Substitutions in a minibinder against a dioxygenase ferredoxin subunit

The target is the 3-phenylpropionate/trans-cinnamate dioxygenase ferredoxin subunit from Bacillaceae.

Target sequence: MEGYTCIDKVESFEDGDMDNYKVNGYDILLSCVSGDFYAVEAICTHEYAELADGDLEDYFVTCPLHFACFDVRDGSVKDPPATKSLQTFEVRVEDNLIWISNSPKEVRT

Starting binder: PRRERMLERQMAFLEREFAGRDPRLAEAFRRAREGLDAEALRAILESEEFAAFGERFREFQMRRFERIMAQ

The two are predicted to dock like this:
């Protein structure tokens, strides 16, 4: 798939799972929620911490250090201390394979 | 298996986080990680020594542990 990187199989994930991947130089957190996949920046915007070391409940990932909380669907901040949202990436599922866009989504569209 | 990988990831994070804060706790997490010892991890998370760093942090890590073990 042009402009995308295959990172894993759908069957590798259950609801509530998340894991880190490197895509085109970006560190990406992939989350599985209610059968859908969401891709955001892997690093908390408040202070360096890998969000994969945090907790995913419903659509909300909480950073393990200072409990900044983000919505994995659009990267928006849901709880302080973070003030900057996460970049997000398009995810495609094709033939039981998960593909992540090589570039973040445009912020304003 | 995913459960074992995520458990090791939690242990590694805690070892790293405490290396400069409480070397004794970091060593305990390191030993739990070497054996992939879920019971040892639970015991550390439930200890008064760990709780002293913040109950919210302890509850967070306990919730994370329980999710991993439920897989």
């Amino acid at each position: 798939m042009e402009g995308y990187t295959c990172i894993d199989k759908v069957e590798s994930f259950e609801d509530g799972d998340m894991d880190n991947y490197k895509v085109n130089g970006y560190d990406i957190l992939l989350s599985c929620v209610s059968g859908d996949f969401y891709a955001v920046e892997a690093i908390c915007t408040h202070e360096y911490a890998e969000l994969a070391d945090g907790d995913l409940e419903d659509y909300f990932v909480t950073c393990p250090l200072h409990f900044a909380c983000f919505d994995v669907r659009d990267g928006s901040v849901k709880d302080p201390p973070a003030t900057k949202s996460l970049q997000t990436f398009e995810v495609r599922v094709e033939d039981n394979l998960i593909w992540i866009s090589n570039s973040p989504k445009e912020v304003r569209t | 298996p995913r459960r074992e990988r995520m458990l090791e990831r939690q242990m590694a994070f805690l070892e790293r986080e405490f290396a400069g804060r409480d070397p004794r706790l970091a060593e305990a997490f390191r030993r739990a990680r070497e054996g992939l010892d879920a019971e040892a991890l639970r015991a550390i998370l439930e200890s008064e020594e760990f709780a002293a760093f913040g109950e919210r942090f302890r509850e967070f890590q306990m919730r994370r542990f329980e999710r991993i073990m439920a897989q």

All structures and effects on binding are computed predictions, not measurements.

Step 1 makes Phe60Ala and Arg64Phe in the starting binder, the initial reference, and gives a large predicted loss. In the reference, Phe60 rests against target Gly54, Asp55, Thr62, Pro64 and Phe67, while Arg64 engages both the carboxylate and backbone of target Asp53. The variant cannot be placed reliably, and neither helix 5 substitution can be blamed alone.

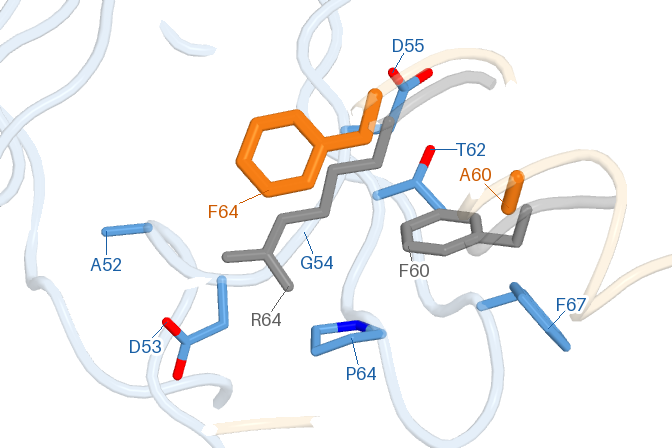
Phe60Ala and Arg64Phe near target Asp53, Pro64 and Phe67, with old side chains gray, new ones orange and target residues blue. Each close-up shows one of several predicted models, with close polar atoms joined by dashes; the text follows the consensus of the predictions, so the two can differ.

Step 2, Phe60Asp, is predicted to bind worse. Its placement is uncertain, but a carboxylate replacing the ring would plausibly be repelled by target Asp55.

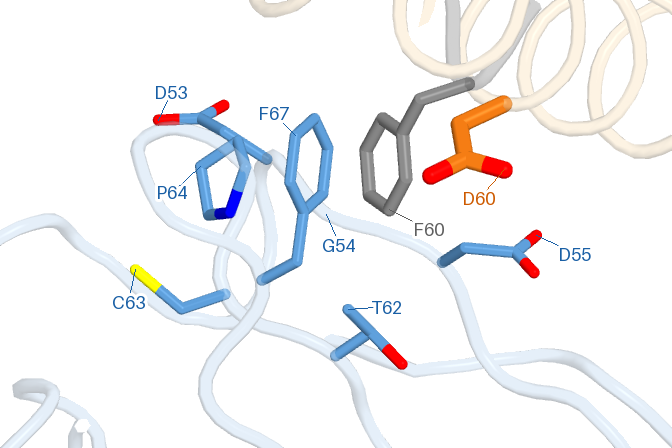
Phe60Asp beside target Asp55, Pro64 and Phe67.

Step 3 combines Arg9Lys and Arg16Asp in helix 1 and ranks lower. Both arginines form salt bridges with target Asp53, and Arg9 also reaches target Glu50. No dependable pose emerges; either the charge reversal or the shorter lysine could be responsible.

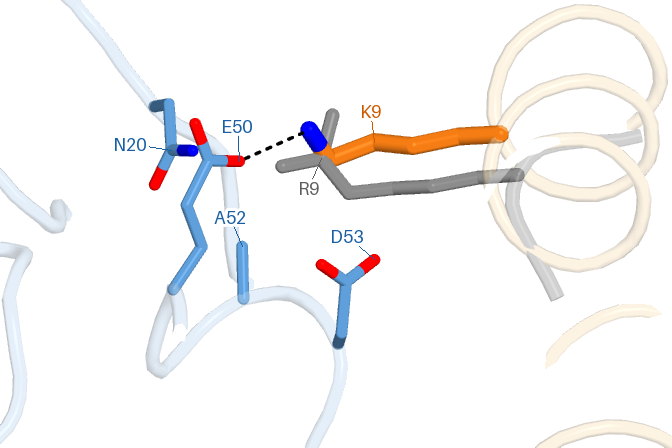
Arg9Lys with target Glu50 and Asp53.

In step 4, Arg5Gln with Arg67Leu is predicted to weaken binding. The pair removes the charges that link helix 1 to target Asp19 and helix 5 to target Asp55 and Glu57. Reduced attraction may explain this, though the new contacts are unresolved.

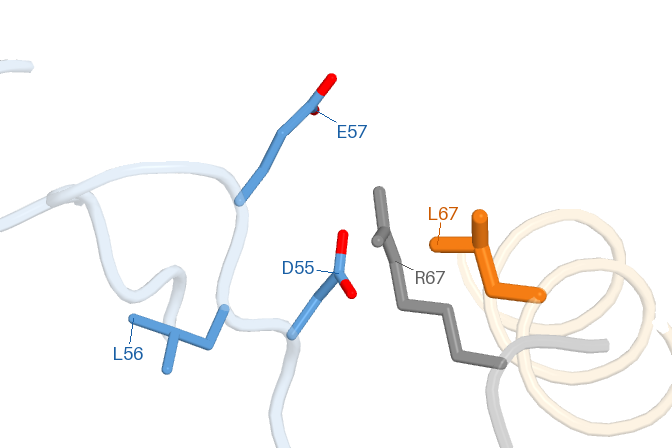
Arg67Leu near target Asp55 and Glu57.

Step 5, Phe60Ser, ranks about level, and the reference stays. Serine only grazes target Asp55 and Phe67. Elsewhere, binder Arg16 loses its salt bridge, while binder Gln61 and Arg64 gain hydrogen bonds to the target backbone at Asp53 and Ala52, perhaps compensating. The ring appears dispensable, which points to charge as the trouble with aspartate.

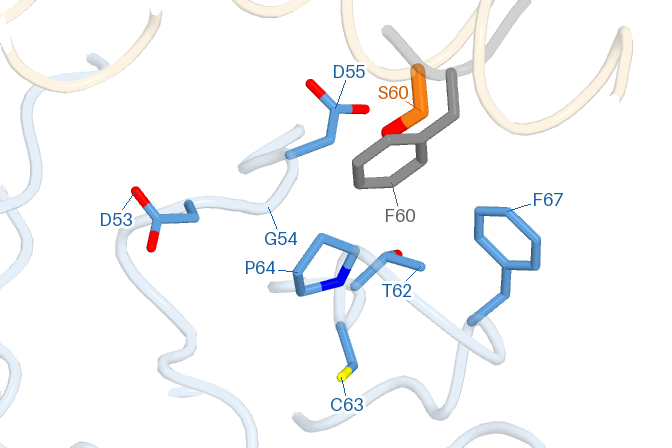
Phe60Ser beside target Asp55, Pro64 and Phe67.

Step 6 introduces Glu17Met and Phe57Val, and the variant is expected to be a weaker binder. The original side chains lie against target Leu65 and Phe67, respectively. Valine may give up useful packing between aromatic rings, but the pose is uncertain and methionine could also contribute.

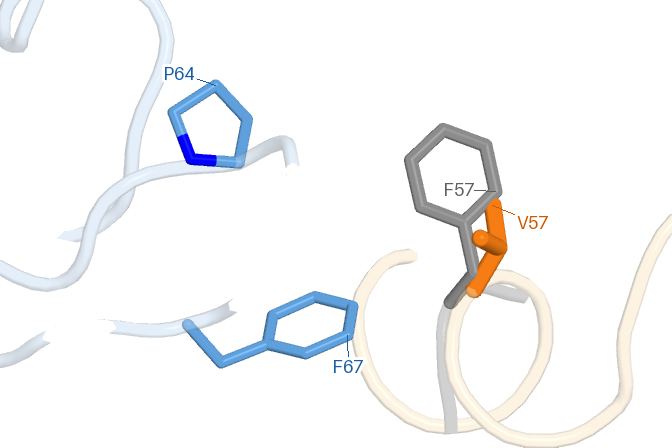
Phe57Val with target Pro64 and Phe67.

Step 7, Arg5Tyr with Arg67Lys, brings a predicted gain and becomes the reference. Tyr5 trades a salt bridge to target Asp19 for a hydrogen bond and packing with that residue. Lys67 keeps the bridges to target Asp55 and Glu57 and adds a hydrogen bond to the backbone of Leu56, between them on the strand. Either substitution could carry the gain.

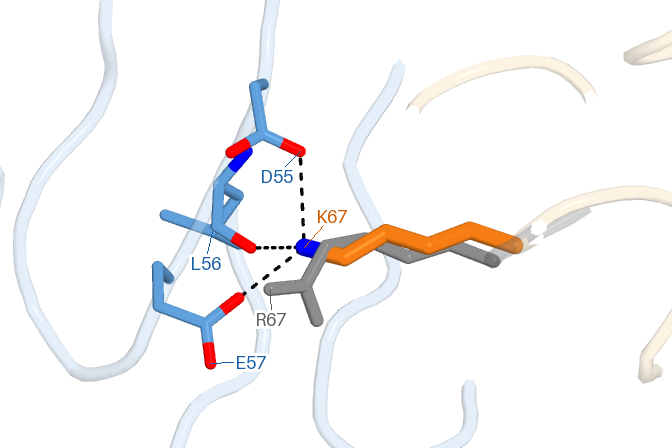
Arg67Lys along target Asp55, Leu56 and Glu57.

Step 8 pairs Arg2His with Lys67Arg and is predicted to bind worse. In the binder's N-terminal loop, His2 hydrogen-bonds to target Asp17 but, being mostly neutral, lacks arginine's salt bridges to target Asp17 and Asp19. Arg67 also gives up the bond to target Leu56, so the cost may be shared.

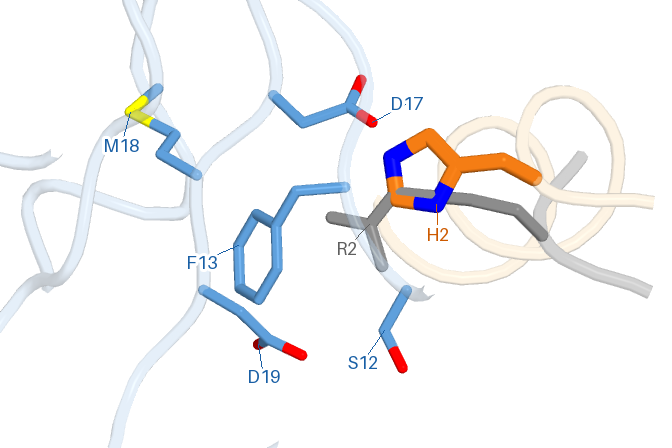
Arg2His near target Asp17, Met18 and Asp19.

In step 9, Tyr5Ser and Lys67Arg together rank lower. The short serine makes no lasting contact with target Asp19, and the bond to target Leu56 disappears again. Binder Arg2 also shifts a salt bridge from target Asp17 to Asp8, further clouding the cause.

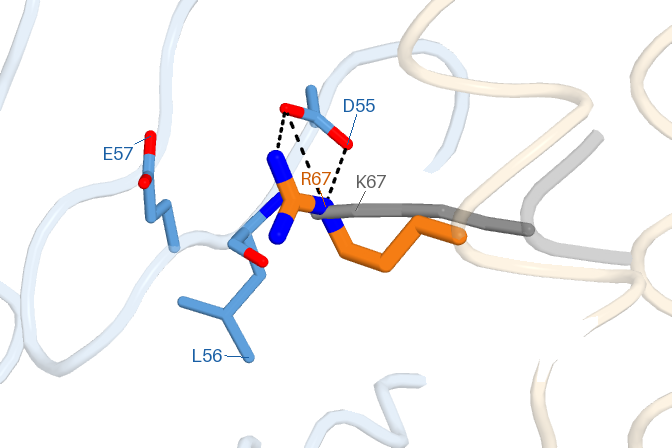
Lys67Arg beside target Asp55, Leu56 and Glu57.

Step 10, Arg64His, gives a predicted loss. Histidine hydrogen-bonds to the backbone of target Gly54 but surrenders arginine's salt bridge, packing and backbone bond at target Asp53. For this ring-shaped side chain, the exchange seems a poor one.

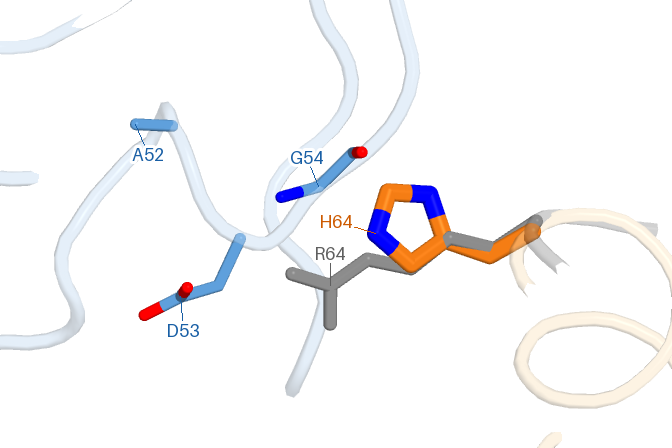
Arg64His with target Asp53 and Gly54.

Step 11 makes Met6Lys and Phe53Arg, which are predicted to strengthen binding and are carried forward. Met6 only brushes target Met18 and Ala52, whereas Lys6 forms a salt bridge with target Asp17. Arg53, in helix 4, makes a marginal new contact with target Leu65, which binder Glu17 stops touching. The added bridge is a plausible cause, though it is not tested alone.

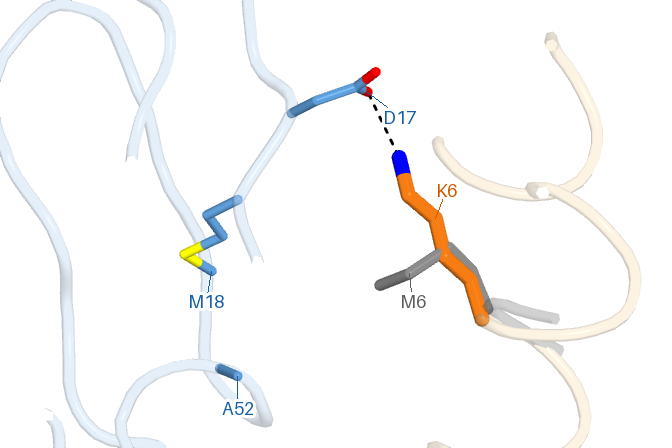
Met6Lys near target Asp17, Met18 and Ala52.

Step 12, Arg64Tyr, ranks far lower. The charge that pairs with target Asp53 is gone, and the binder has no reliable placement. Taken with histidine and phenylalanine, this suggests that rings fit poorly here.

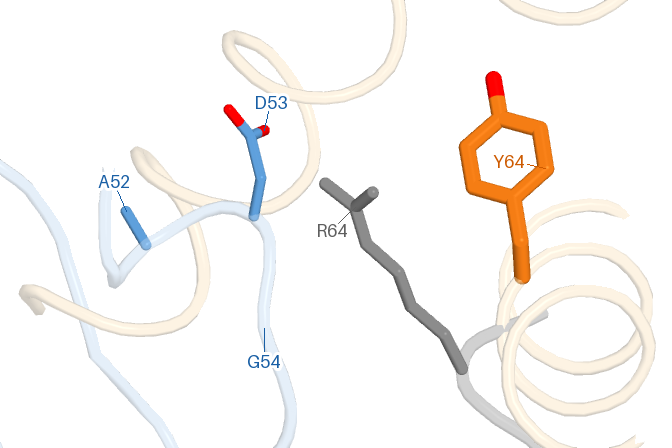
Arg64Tyr, laid onto the earlier design's pose, beside target Ala52, Asp53 and Gly54.

With Arg9Leu, step 13 is expected to yield a much weaker binder. Arginine bridges target Glu50 and Asp53, while leucine scarcely reaches Asp53. A hydrophobic side chain apparently cannot stand in for a positive charge between these acids.

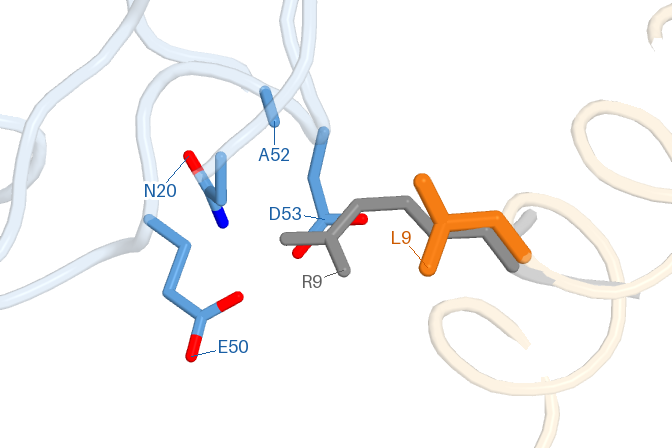
Arg9Leu with target Glu50 and Asp53.

Step 14 joins Phe13Ser to Arg56Lys, for a large predicted loss. Binder Phe13 normally covers target Asp53, Pro64 and Leu65, and Arg56 leans on target Phe67. Poorer packing over this partly hydrophobic patch is a reasonable inference, but the variant's pose is uncertain and the two effects cannot be separated.

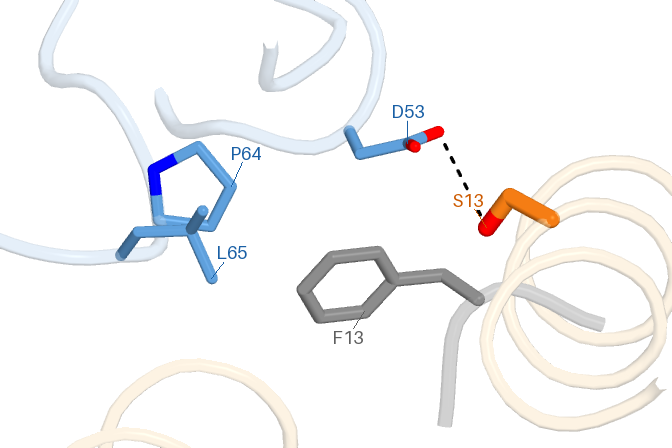
Phe13Ser near target Asp53, Pro64 and Leu65.

Step 15, Pro1Arg, is predicted to bind better and becomes the reference. Proline has no stable contact. Arg1 forms salt bridges with target Asp8 and Asp19, lies against target Phe13, and hydrogen-bonds to target Tyr21, while its backbone bonds to target Ser12 and Asp17. A long cationic residue seems well suited to anchoring the terminus among these acidic and aromatic groups.

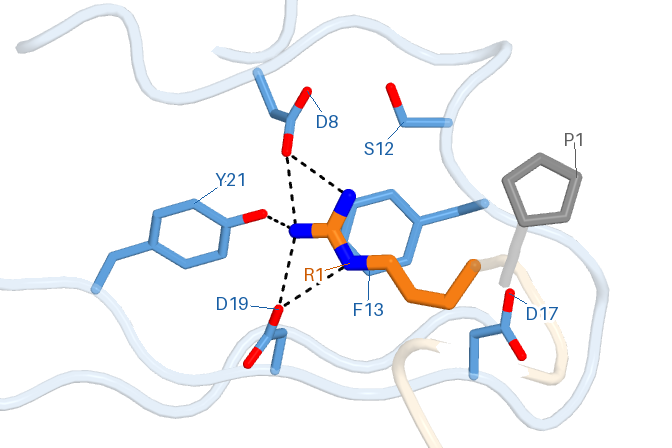
Pro1Arg, with the old binder laid onto the new pose, among target Asp8, Phe13, Asp19 and Tyr21.

In step 16, Ala51Gln is predicted to weaken binding sharply. Neither residue at this helix 4 position holds a contact with the target, so there is no local explanation. The effect may be indirect: binder Arg1 loses target Asp8, Ser12 and Phe13, while binder Arg2 picks up target Ser12, Asp17 and Asp19.

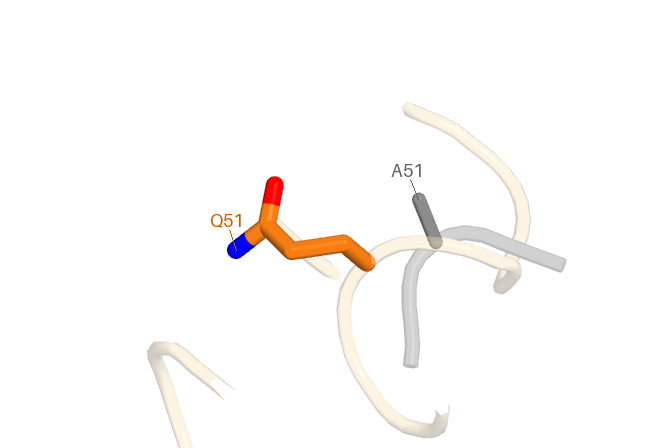
Ala51Gln, with no target residue close enough to be drawn.

Step 17, Arg2Gly with Arg64Asn, ranks higher, and both enter the reference. Position 2 has no persistent contact before or after. Asn64 exchanges arginine's hold on target Asp53 for a hydrogen bond to the target's Gly54 backbone, and binder Arg9 gains a bridge to target Asp19. Histidine makes the same Gly54 bond yet ranks lower, so that bond alone is no explanation. Asparagine's smaller size or glycine's flexibility may help.

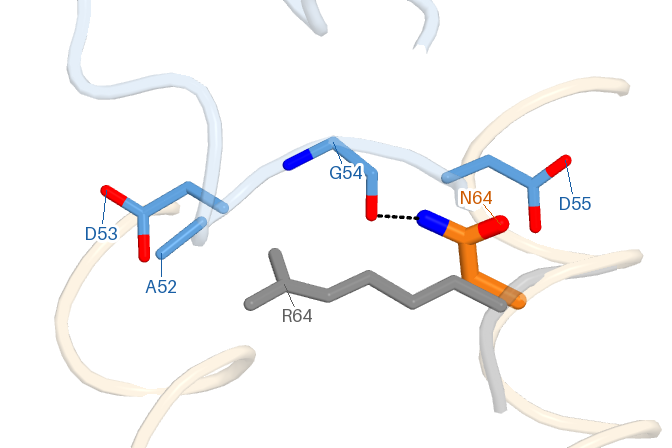
Arg64Asn beside target Asp53, Gly54 and Asp55.

Step 18 tests Lys67Arg alone and gives a predicted loss, so lysine stays. Arginine preserves the salt bridges to target Asp55 and Glu57 but lacks the bond to the target's Leu56 backbone. With charge unchanged, that bond is the likely source of lysine's advantage.

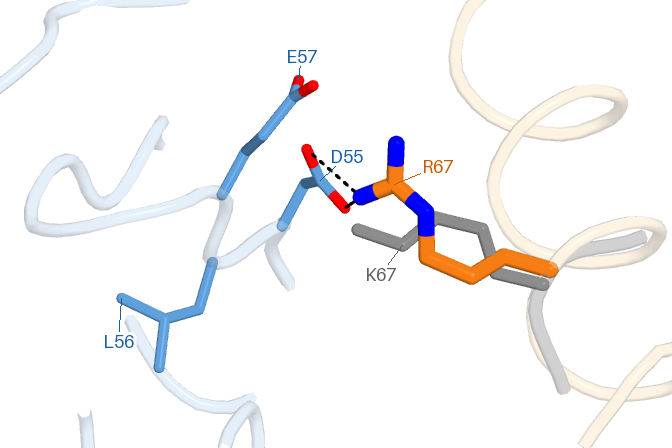
Lys67Arg along target Asp55, Leu56 and Glu57.

The best design comes from step 17 and is predicted to bind far better than the start, with a confidently modelled interface. It carries Pro1Arg, Arg2Gly, Arg5Tyr, Met6Lys, Phe53Arg, Arg64Asn and Arg67Lys.

Final binder: RGREYKLERQMAFLEREFAGRDPRLAEAFRRAREGLDAEALRAILESEEFAARGERFREFQMRNFEKIMAQ

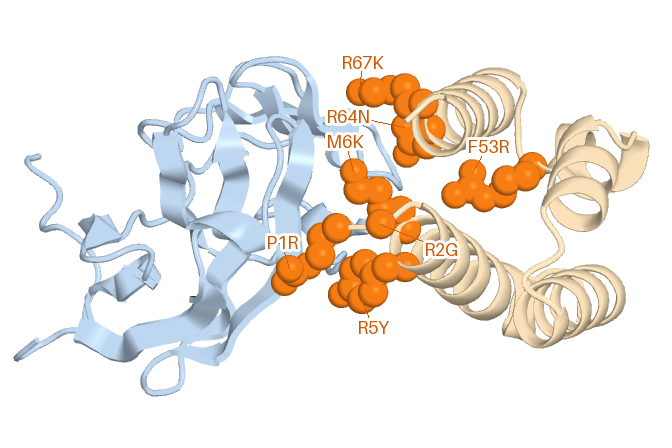
The whole final complex, with the target pale blue, the binder pale orange and side chains that differ from the start as orange spheres.

The predictions favor well-placed positive charges against this acidic target. The clearest cases are binder Arg1 at target Asp8 and Asp19, Arg9 at target Glu50 and Asp53, and lysine rather than arginine at position 67, along the target strand from Asp55 to Glu57. Binder Lys6, Arg16 and Arg63 add salt bridges, and Tyr5 and Asn64 supply hydrogen bonds, though none is tested alone.

Over the target's Pro64, Leu65 and Phe67, the favored design keeps the large side chains of binder Phe13, Arg56, Phe57 and Phe60. The evidence for the first three comes from paired substitutions, and position 60 tolerates serine in the starting binder. The predictions disfavor aspartate at binder position 60, leucine at 9, aromatic rings at 64, and glutamine at 51, even though that position lies outside the interface.